Target, UniProt Q9FT69: LSTWVAHKDCLVLAATGSGKSLCFQIPALLTGKVVVVISPLISLMHDQCLKLSRHKVSACFLGSGQLDNCIEEKAMQGMYQIIYVCPETVVRLIKPLQKLAKTHGIALFAIDEAHCVSKWGHDFRPHYRKLSVLRENFCASNLEFLEYDVPIMALTATATVNVQEDILESLHLSKET

Starting nanobody (both chains numbered sequentially): QLQLVETGGGLVKPGGSLRLSCVVSGFTFSHYAMAWVRQAPGKELEWVSGISPSGGRIYYKDSVKGRFTISTDNAKNTLYLQMSSLKPEDTAVYYCARYSRDWIKTMFDYWGQGTQVTVSS

Co-folded model of the target and the binder:
Amino acid sequence: LSTWVAHKDCLVLAATGSGKSLCFQIPALLTGKVVVVISPLISLMHDQCLKLSRHKVSACFLGSGQLDNCIEEKAMQGMYQIIYVCPETVVRLIKPLQKLAKTHGIALFAIDEAHCVSKWGHDFRPHYRKLSVLRENFCASNLEFLEYDVPIMALTATATVNVQEDILESLHLSKET
Amino acid sequence: QLQLVETGGGLVKPGGSLRLSCVVSGFTFSHYAMAWVRQAPGKELEWVSGISPSGGRIYYKDSVKGRFTISTDNAKNTLYLQMSSLKPEDTAVYYCARYSRDWIKTMFDYWGQGTQVTVSS
Repeated sequence: LSTWVAHKDCLVLAATGSGKSLCFQIPALLTGKVVVVISPLISLMHDQCLKLSRHKVSACFLGSGQLDNCIEEKAMQGMYQIIYVCPETVVRLIKPLQKLAKTHGIALFAIDEAHCVSKWGHDFRPHYRKLSVLRENFCASNLEFLEYDVPIMALTATATVNVQEDILESLHLSKET
Repeated sequence: QLQLVETGGGLVKPGGSLRLSCVVSGFTFSHYAMAWVRQAPGKELEWVSGISPSGGRIYYKDSVKGRFTISTDNAKNTLYLQMSSLKPEDTAVYYCARYSRDWIKTMFDYWGQGTQVTVSS
């Protein structure tokens, strides 16, 4: 958690069930800013939103599988503290998310299941390769209202050294110890 | 007096079939999206399937696609889950749940009491 307080990117390697999602949920609660989480599966996003709802944290997901057409508009108005999106949807939403960052603040982007970026892992998903646009579109050099780059937190439970290096390279993340 | 009542659970052998029903009252059924959510012993709640108010959009958890079918009968105010090719890992209490309109306070605002499904040799 100290890495996002220092406004830096990080890669989180944590076993399933070890509380990995708290790494991005706590920043949302502490800052009052929005956390945007990229997730690969509708069912994972549903389950995470359900857990957060039971703990009275406002959350939603956007993209394929969303049954309510109005949630995207409300999300971009800052009505949810944690927003889950699938990879292809976040690329479409870059401009609205820049506006959200200006009006309400985005504490970080969390890329869950980050191993999906690697062709050498067993769960490759091509849209994950496009997520480097988050660095490009949410850096302080490109958005004058930002004092610091919006941190990117990549999270995975299962990554070999080769997959870890592929994650860092493909997402344009700075290496952190 | 809003109620969601599930029926149709039971004991079934692997490969078998069951049809779950959820009869609703106290709200305009055709105005709300609905879901089936399950909980296996000692496990977290797990979303299984959802259906839009019109029935035009339907989504499933990947592990149940092709085996489970969600549907509605608006004349009877009933949500269904047809389960086939059942596996031991489908053993759980199955709840019907109503999506809230905006998810700001809660994702599901009303739940049934659940019906037990046990898949065992």

All structures and binding effects described here were predicted by computation, and none was measured.

## Design 1

Three substitutions were made in the nanobody's CDR3: arginine 98 to lysine, isoleucine 104 to threonine and lysine 105 to arginine. The modelled interaction got slightly weaker.

Thr104 lay against target Met79 and Tyr80 as isoleucine had, while positions 98 and 105 contributed little contact before or after. Elsewhere, binder Asp102 lost its salt bridge to target Lys74, and binder Trp103 left target Cys49. No single substitution could be blamed, and the starting sequence remained the template, the best design so far.

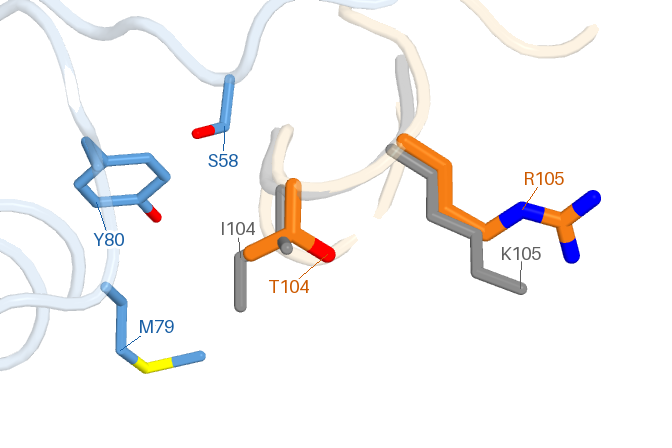
Isoleucine 104 to threonine and lysine 105 to arginine, with old side chains gray, new ones orange, and target Ser58, Met79 and Tyr80 blue. Dashes in these pictures mark polar contacts in a single prediction; the description keeps to bonds found in a majority of the models.

## Design 2

With isoleucine 104 to tyrosine alone, predicted binding was about the same.

The larger ring kept target Met79 and reached Ser58, while contact with target Tyr80 passed to binder Trp103. Binder Asp102 lost its links to target Lys74 and Tyr80. Gains and losses may have cancelled, and the template was unchanged.

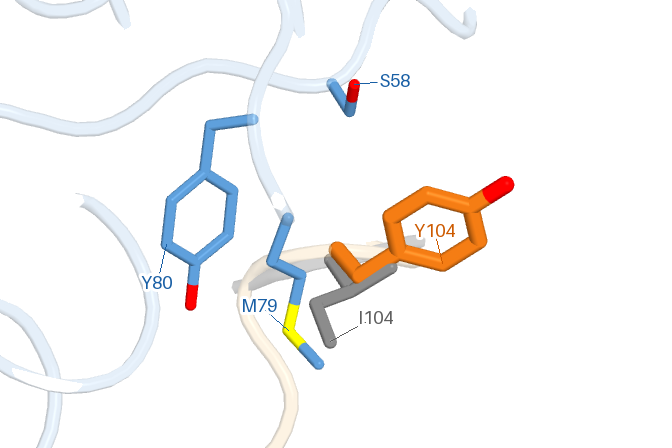
Isoleucine 104 to tyrosine, beside target Ser58, Met79 and Tyr80.

## Design 3

Combining arginine 101 to lysine, isoleucine 104 to threonine and lysine 105 to asparagine gave a design predicted to bind slightly worse.

Lys101 gained a backbone hydrogen bond to target Lys74, and binder Tyr59 met target Ile42. Contacts at 104 and 105 were preserved, but Asp102 and Trp103 suffered the same losses as in design 1. The additions apparently did not compensate, and nothing was carried forward.

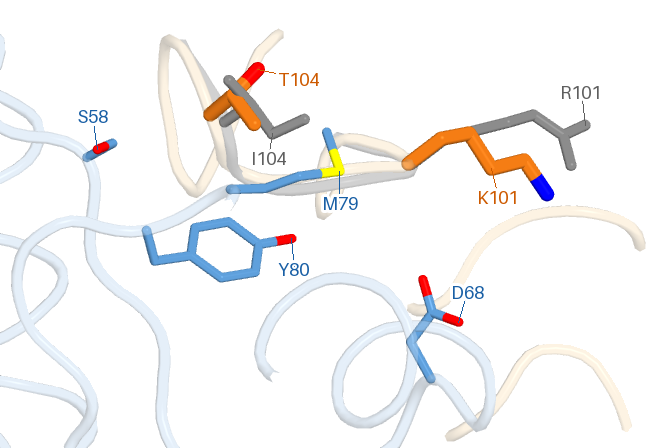
Isoleucine 104 to threonine and arginine 101 to lysine, with target Ser58, Asp68, Met79 and Tyr80.

## Design 4

Isoleucine 104 to threonine was paired with phenylalanine 108 to methionine. The modelled interaction got stronger, and this became the template.

Thr104 still rested on target Met79 and Tyr80, and binder Trp103 now reached Tyr80 too. Yet Met108 only grazed target Leu50, where phenylalanine had packed, and binder Asp102 let go of target Lys74 and Tyr80. These contacts did not readily explain the gain, and neither substitution was tested alone.

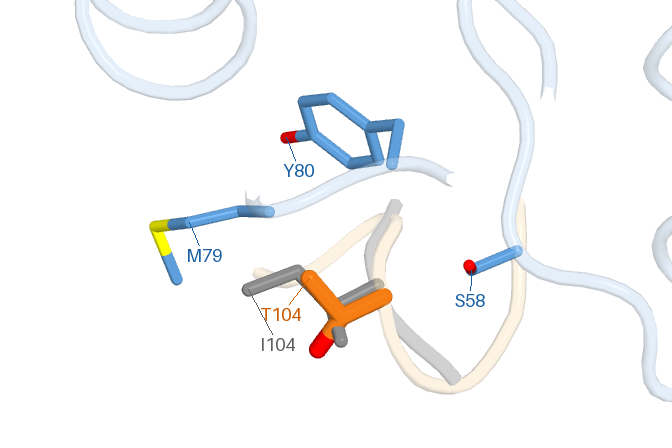
Isoleucine 104 to threonine, near target Ser58, Met79 and Tyr80.

## Design 5

Alanine 33 to tryptophan in CDR1 came with arginine 57 to valine and tyrosine 59 to glutamine in CDR2. The design was predicted to bind far worse and was dropped.

In the template, all three residues gathered around target Leu67. Arg57 also hydrogen-bonded to target Asn69 and the backbone of Gln66 and Leu67, which valine's side chain cannot do. The variant could not be placed reliably on the target, so lost hydrogen bonds, lost tyrosine packing and crowding by tryptophan were only possible causes.

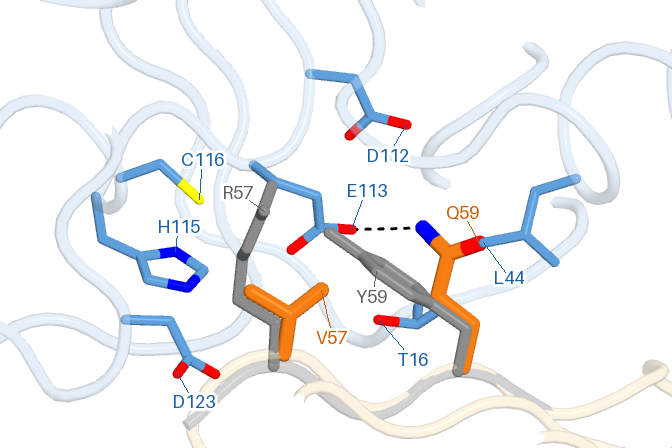
Arginine 57 to valine and tyrosine 59 to glutamine, with the old binder overlaid on the new pose and target residues including Leu44, Glu113 and His115.

## Design 6

Alanine 33 to proline, together with methionine 108 to phenylalanine, left the modelled interaction slightly weaker.

Pro33 kept the contact with target Leu67, Phe108 restored packing against target Leu50, and binder Arg101 added a backbone hydrogen bond to target Lys74. Nothing in these contacts accounted for the decline, though proline may have constrained the backbone unfavorably. The template was retained.

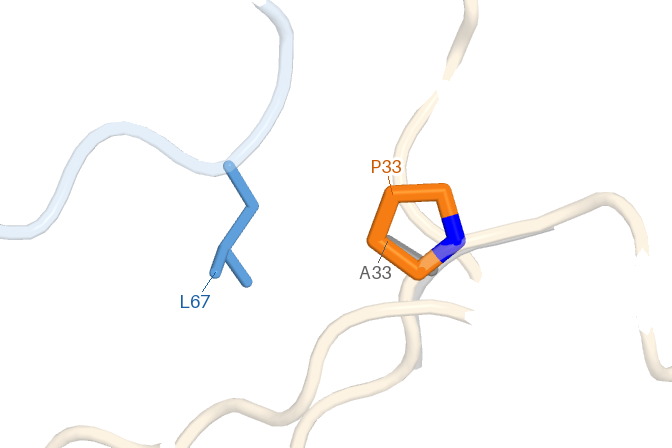
Alanine 33 to proline, next to target Leu67.

## Design 7

Serine 52 to asparagine and tryptophan 103 to methionine were made together. Predicted binding was far worse, and both were discarded.

Ser52 had only brushed target Leu67, whereas Trp103 had spanned target Cys60, Phe61, Ile71 and Tyr80. No dependable bound arrangement emerged for the variant. A thin, flexible methionine probably could not replace the broad indole ring on this largely hydrophobic patch, although this design did not separate the two substitutions.

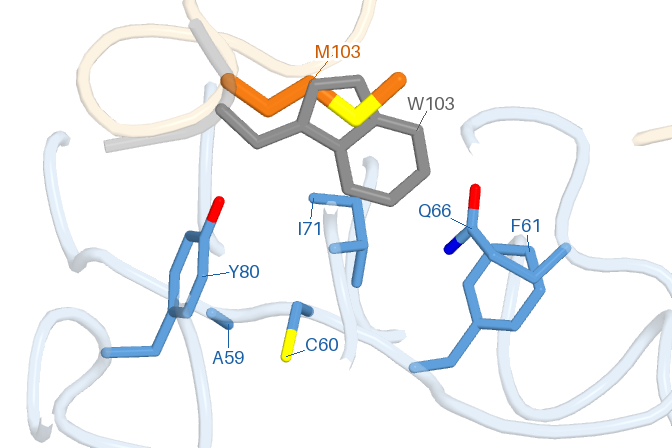
Tryptophan 103 to methionine, among target residues including Cys60, Phe61, Ile71 and Tyr80.

## Design 8

This design carried arginine 101 to lysine, lysine 105 to arginine and methionine 108 to tyrosine. It was predicted to bind slightly worse.

Both basic residues kept their charge and stayed at the fringe of the interface. Tyr108 made fuller contact with target Leu50 than methionine had. Its hydroxyl may have suited that nonpolar neighbor poorly, but the cause was unresolved, and design 4 remained the template.

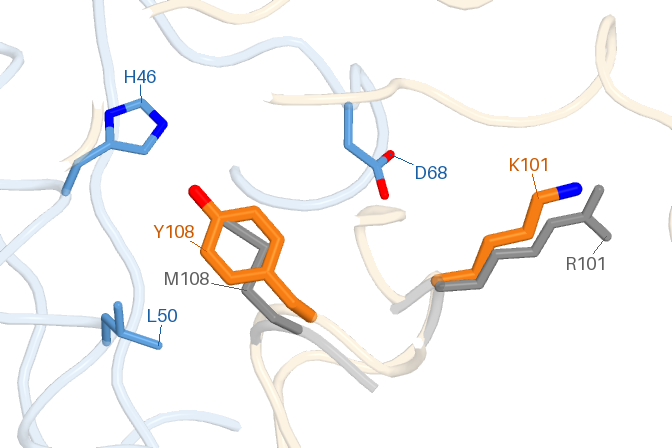
Methionine 108 to tyrosine and arginine 101 to lysine, with target His46, Leu50 and Asp68.

## Design 9

The substitutions were histidine 31 to serine, alanine 33 to asparagine, glycine 50 to serine and methionine 108 to phenylalanine. The modelled interaction got stronger, and all four entered the template.

Phe108 settled against both His46 and Leu50, one turn apart on a target helix. Asn33 maintained contact with target Leu67, although binder Tyr99 lost it. Ser50 lightly touched target His46 and Leu67, and position 31 still had no lasting contact. Better coverage of the helix plausibly helped, but phenylalanine had also featured in design 6 and could not take the credit alone.

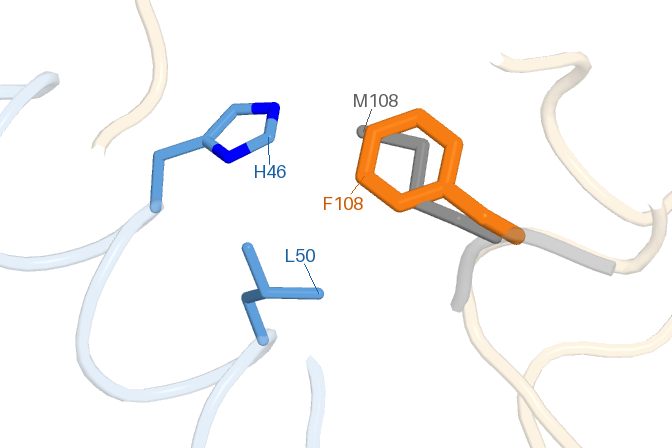
Methionine 108 to phenylalanine, beside target His46 and Leu50.

## Design 10

Serine 54 to lysine and lysine 65 to glutamine left predicted binding essentially unchanged.

Neither position engaged the target steadily in either form, which probably explained the tolerance. Binder Arg101 gained a backbone hydrogen bond to target Lys74, while binder Arg57 lost its bond to the backbone of target Leu67. Neither substitution was kept.

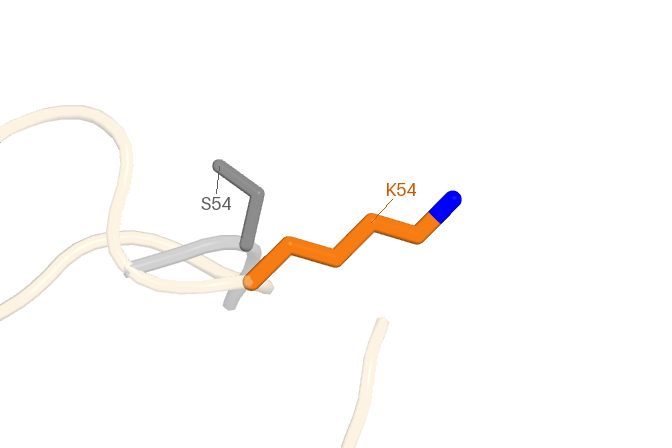
Serine 54 to lysine, with no target residue near enough to show.

## Design 11

After alanine 35 to glycine, arginine 101 to lysine and lysine 105 to arginine, the modelled interaction was about as strong as before.

Positions 35 and 105 had no persistent partner, and Lys101 skimmed target Asp68 and Lys74 as arginine had. Binder Trp103 picked up target Gln66 without evident benefit, and the template stood.

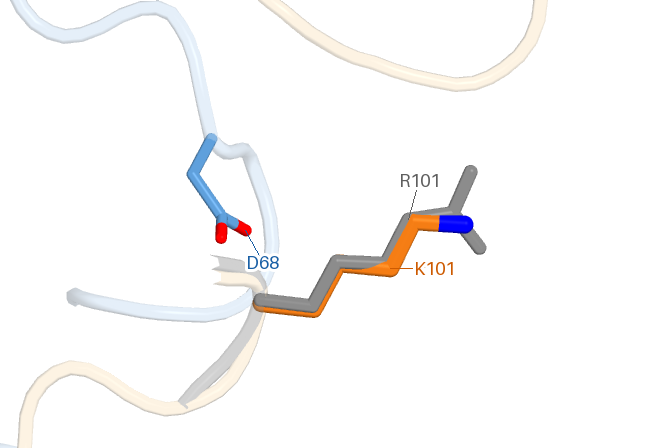
Arginine 101 to lysine, near target Asp68.

## Design 12

Serine 50 to asparagine in CDR2 was combined with lysine 61 to arginine in the framework. The design was predicted to bind slightly better and became the template.

Both old residues had made only glancing contact. The longer Asn50 hydrogen-bonded to the backbone of target Gly65 and leaned on Leu67. Arg61 lay against target Ser43 and formed a salt bridge with Asp47, a pairing well suited to its guanidinium group. Extra reach at either position could have supplied the small gain.

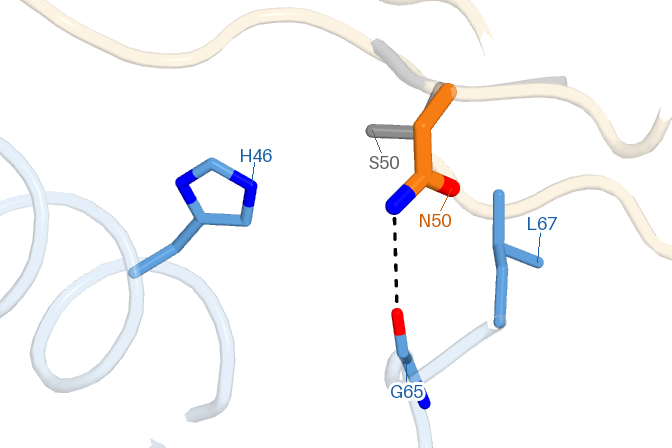
Serine 50 to asparagine, with target His46, Gly65 and Leu67.

## Design 13

On its own, serine 52 to asparagine made no appreciable difference to predicted binding.

Either side chain only brushed target Leu67, and the template kept serine. Although the background differed, this pointed to the loss of Trp103 as the likelier problem in design 7.

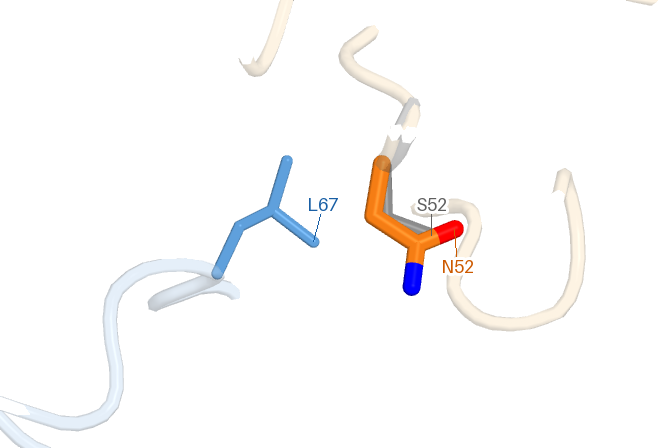
Serine 52 to asparagine, beside target Leu67.

## Design 14

Serine 52 to asparagine was repeated alongside arginine 101 to lysine, and the modelled interaction stayed about level.

Asn52 remained marginal to target Leu67, as did Lys101 to target Lys74. Neither added a firm contact, and neither was adopted.

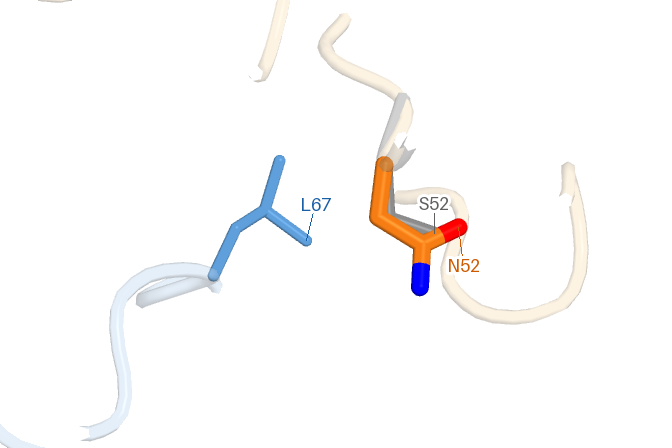
Serine 52 to asparagine, shown with target Leu67.

## What the predictions favored

Design 12 was the best overall. It was predicted to bind far better than the starting nanobody, with moderate confidence in its modelled interface. Its net substitutions were histidine 31 to serine, alanine 33 to asparagine, glycine 50 to asparagine, lysine 61 to arginine and isoleucine 104 to threonine.

Final sequence: QLQLVETGGGLVKPGGSLRLSCVVSGFTFSSYNMAWVRQAPGKELEWVSNISPSGGRIYYRDSVKGRFTISTDNAKNTLYLQMSSLKPEDTAVYYCARYSRDWTKTMFDYWGQGTQVTVSS

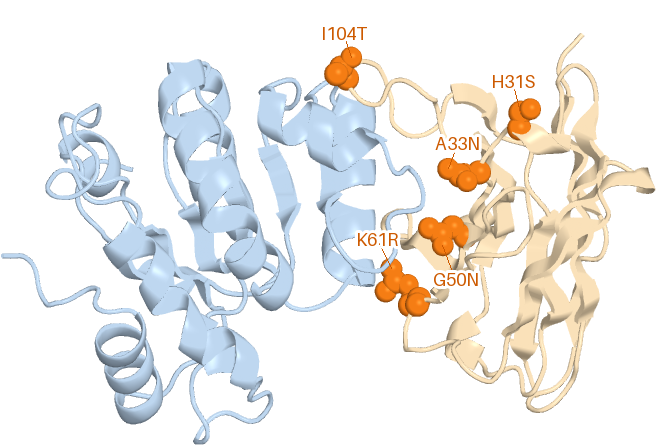
The final complex, with the target pale blue, the binder pale orange and side chains that differ from the start as orange spheres.

The predictions favored large hydrophobic side chains on two target surfaces. Binder Trp103 covered the patch around target Phe61, Ile71 and Tyr80, beside position 104, where the smaller threonine sufficed. Binder Leu45, Trp47, Tyr99, Met107, Phe108 and Trp111 covered the target helix bearing His46 and Leu50. Of these six, only 108 was varied, and both phenylalanine and methionine appeared in improved designs.

Polar side chains were favored where they could reach a partner. Binder Asn33, Asn50, Arg57 and Tyr59 surrounded target Leu67, with Asn50 and Arg57 hydrogen-bonding to that loop's backbone, while binder Arg61 paired with target Asp47.

The predictions argued most strongly against replacing Trp103, or putting a bulky residue at 33 while removing Arg57 and Tyr59, though both lessons came from combined substitutions. Designs with proline at 33 or tyrosine at 108 were mildly disfavored, and those varying the peripheral binder positions 52, 54, 65, 101 and 105 brought no predicted gain.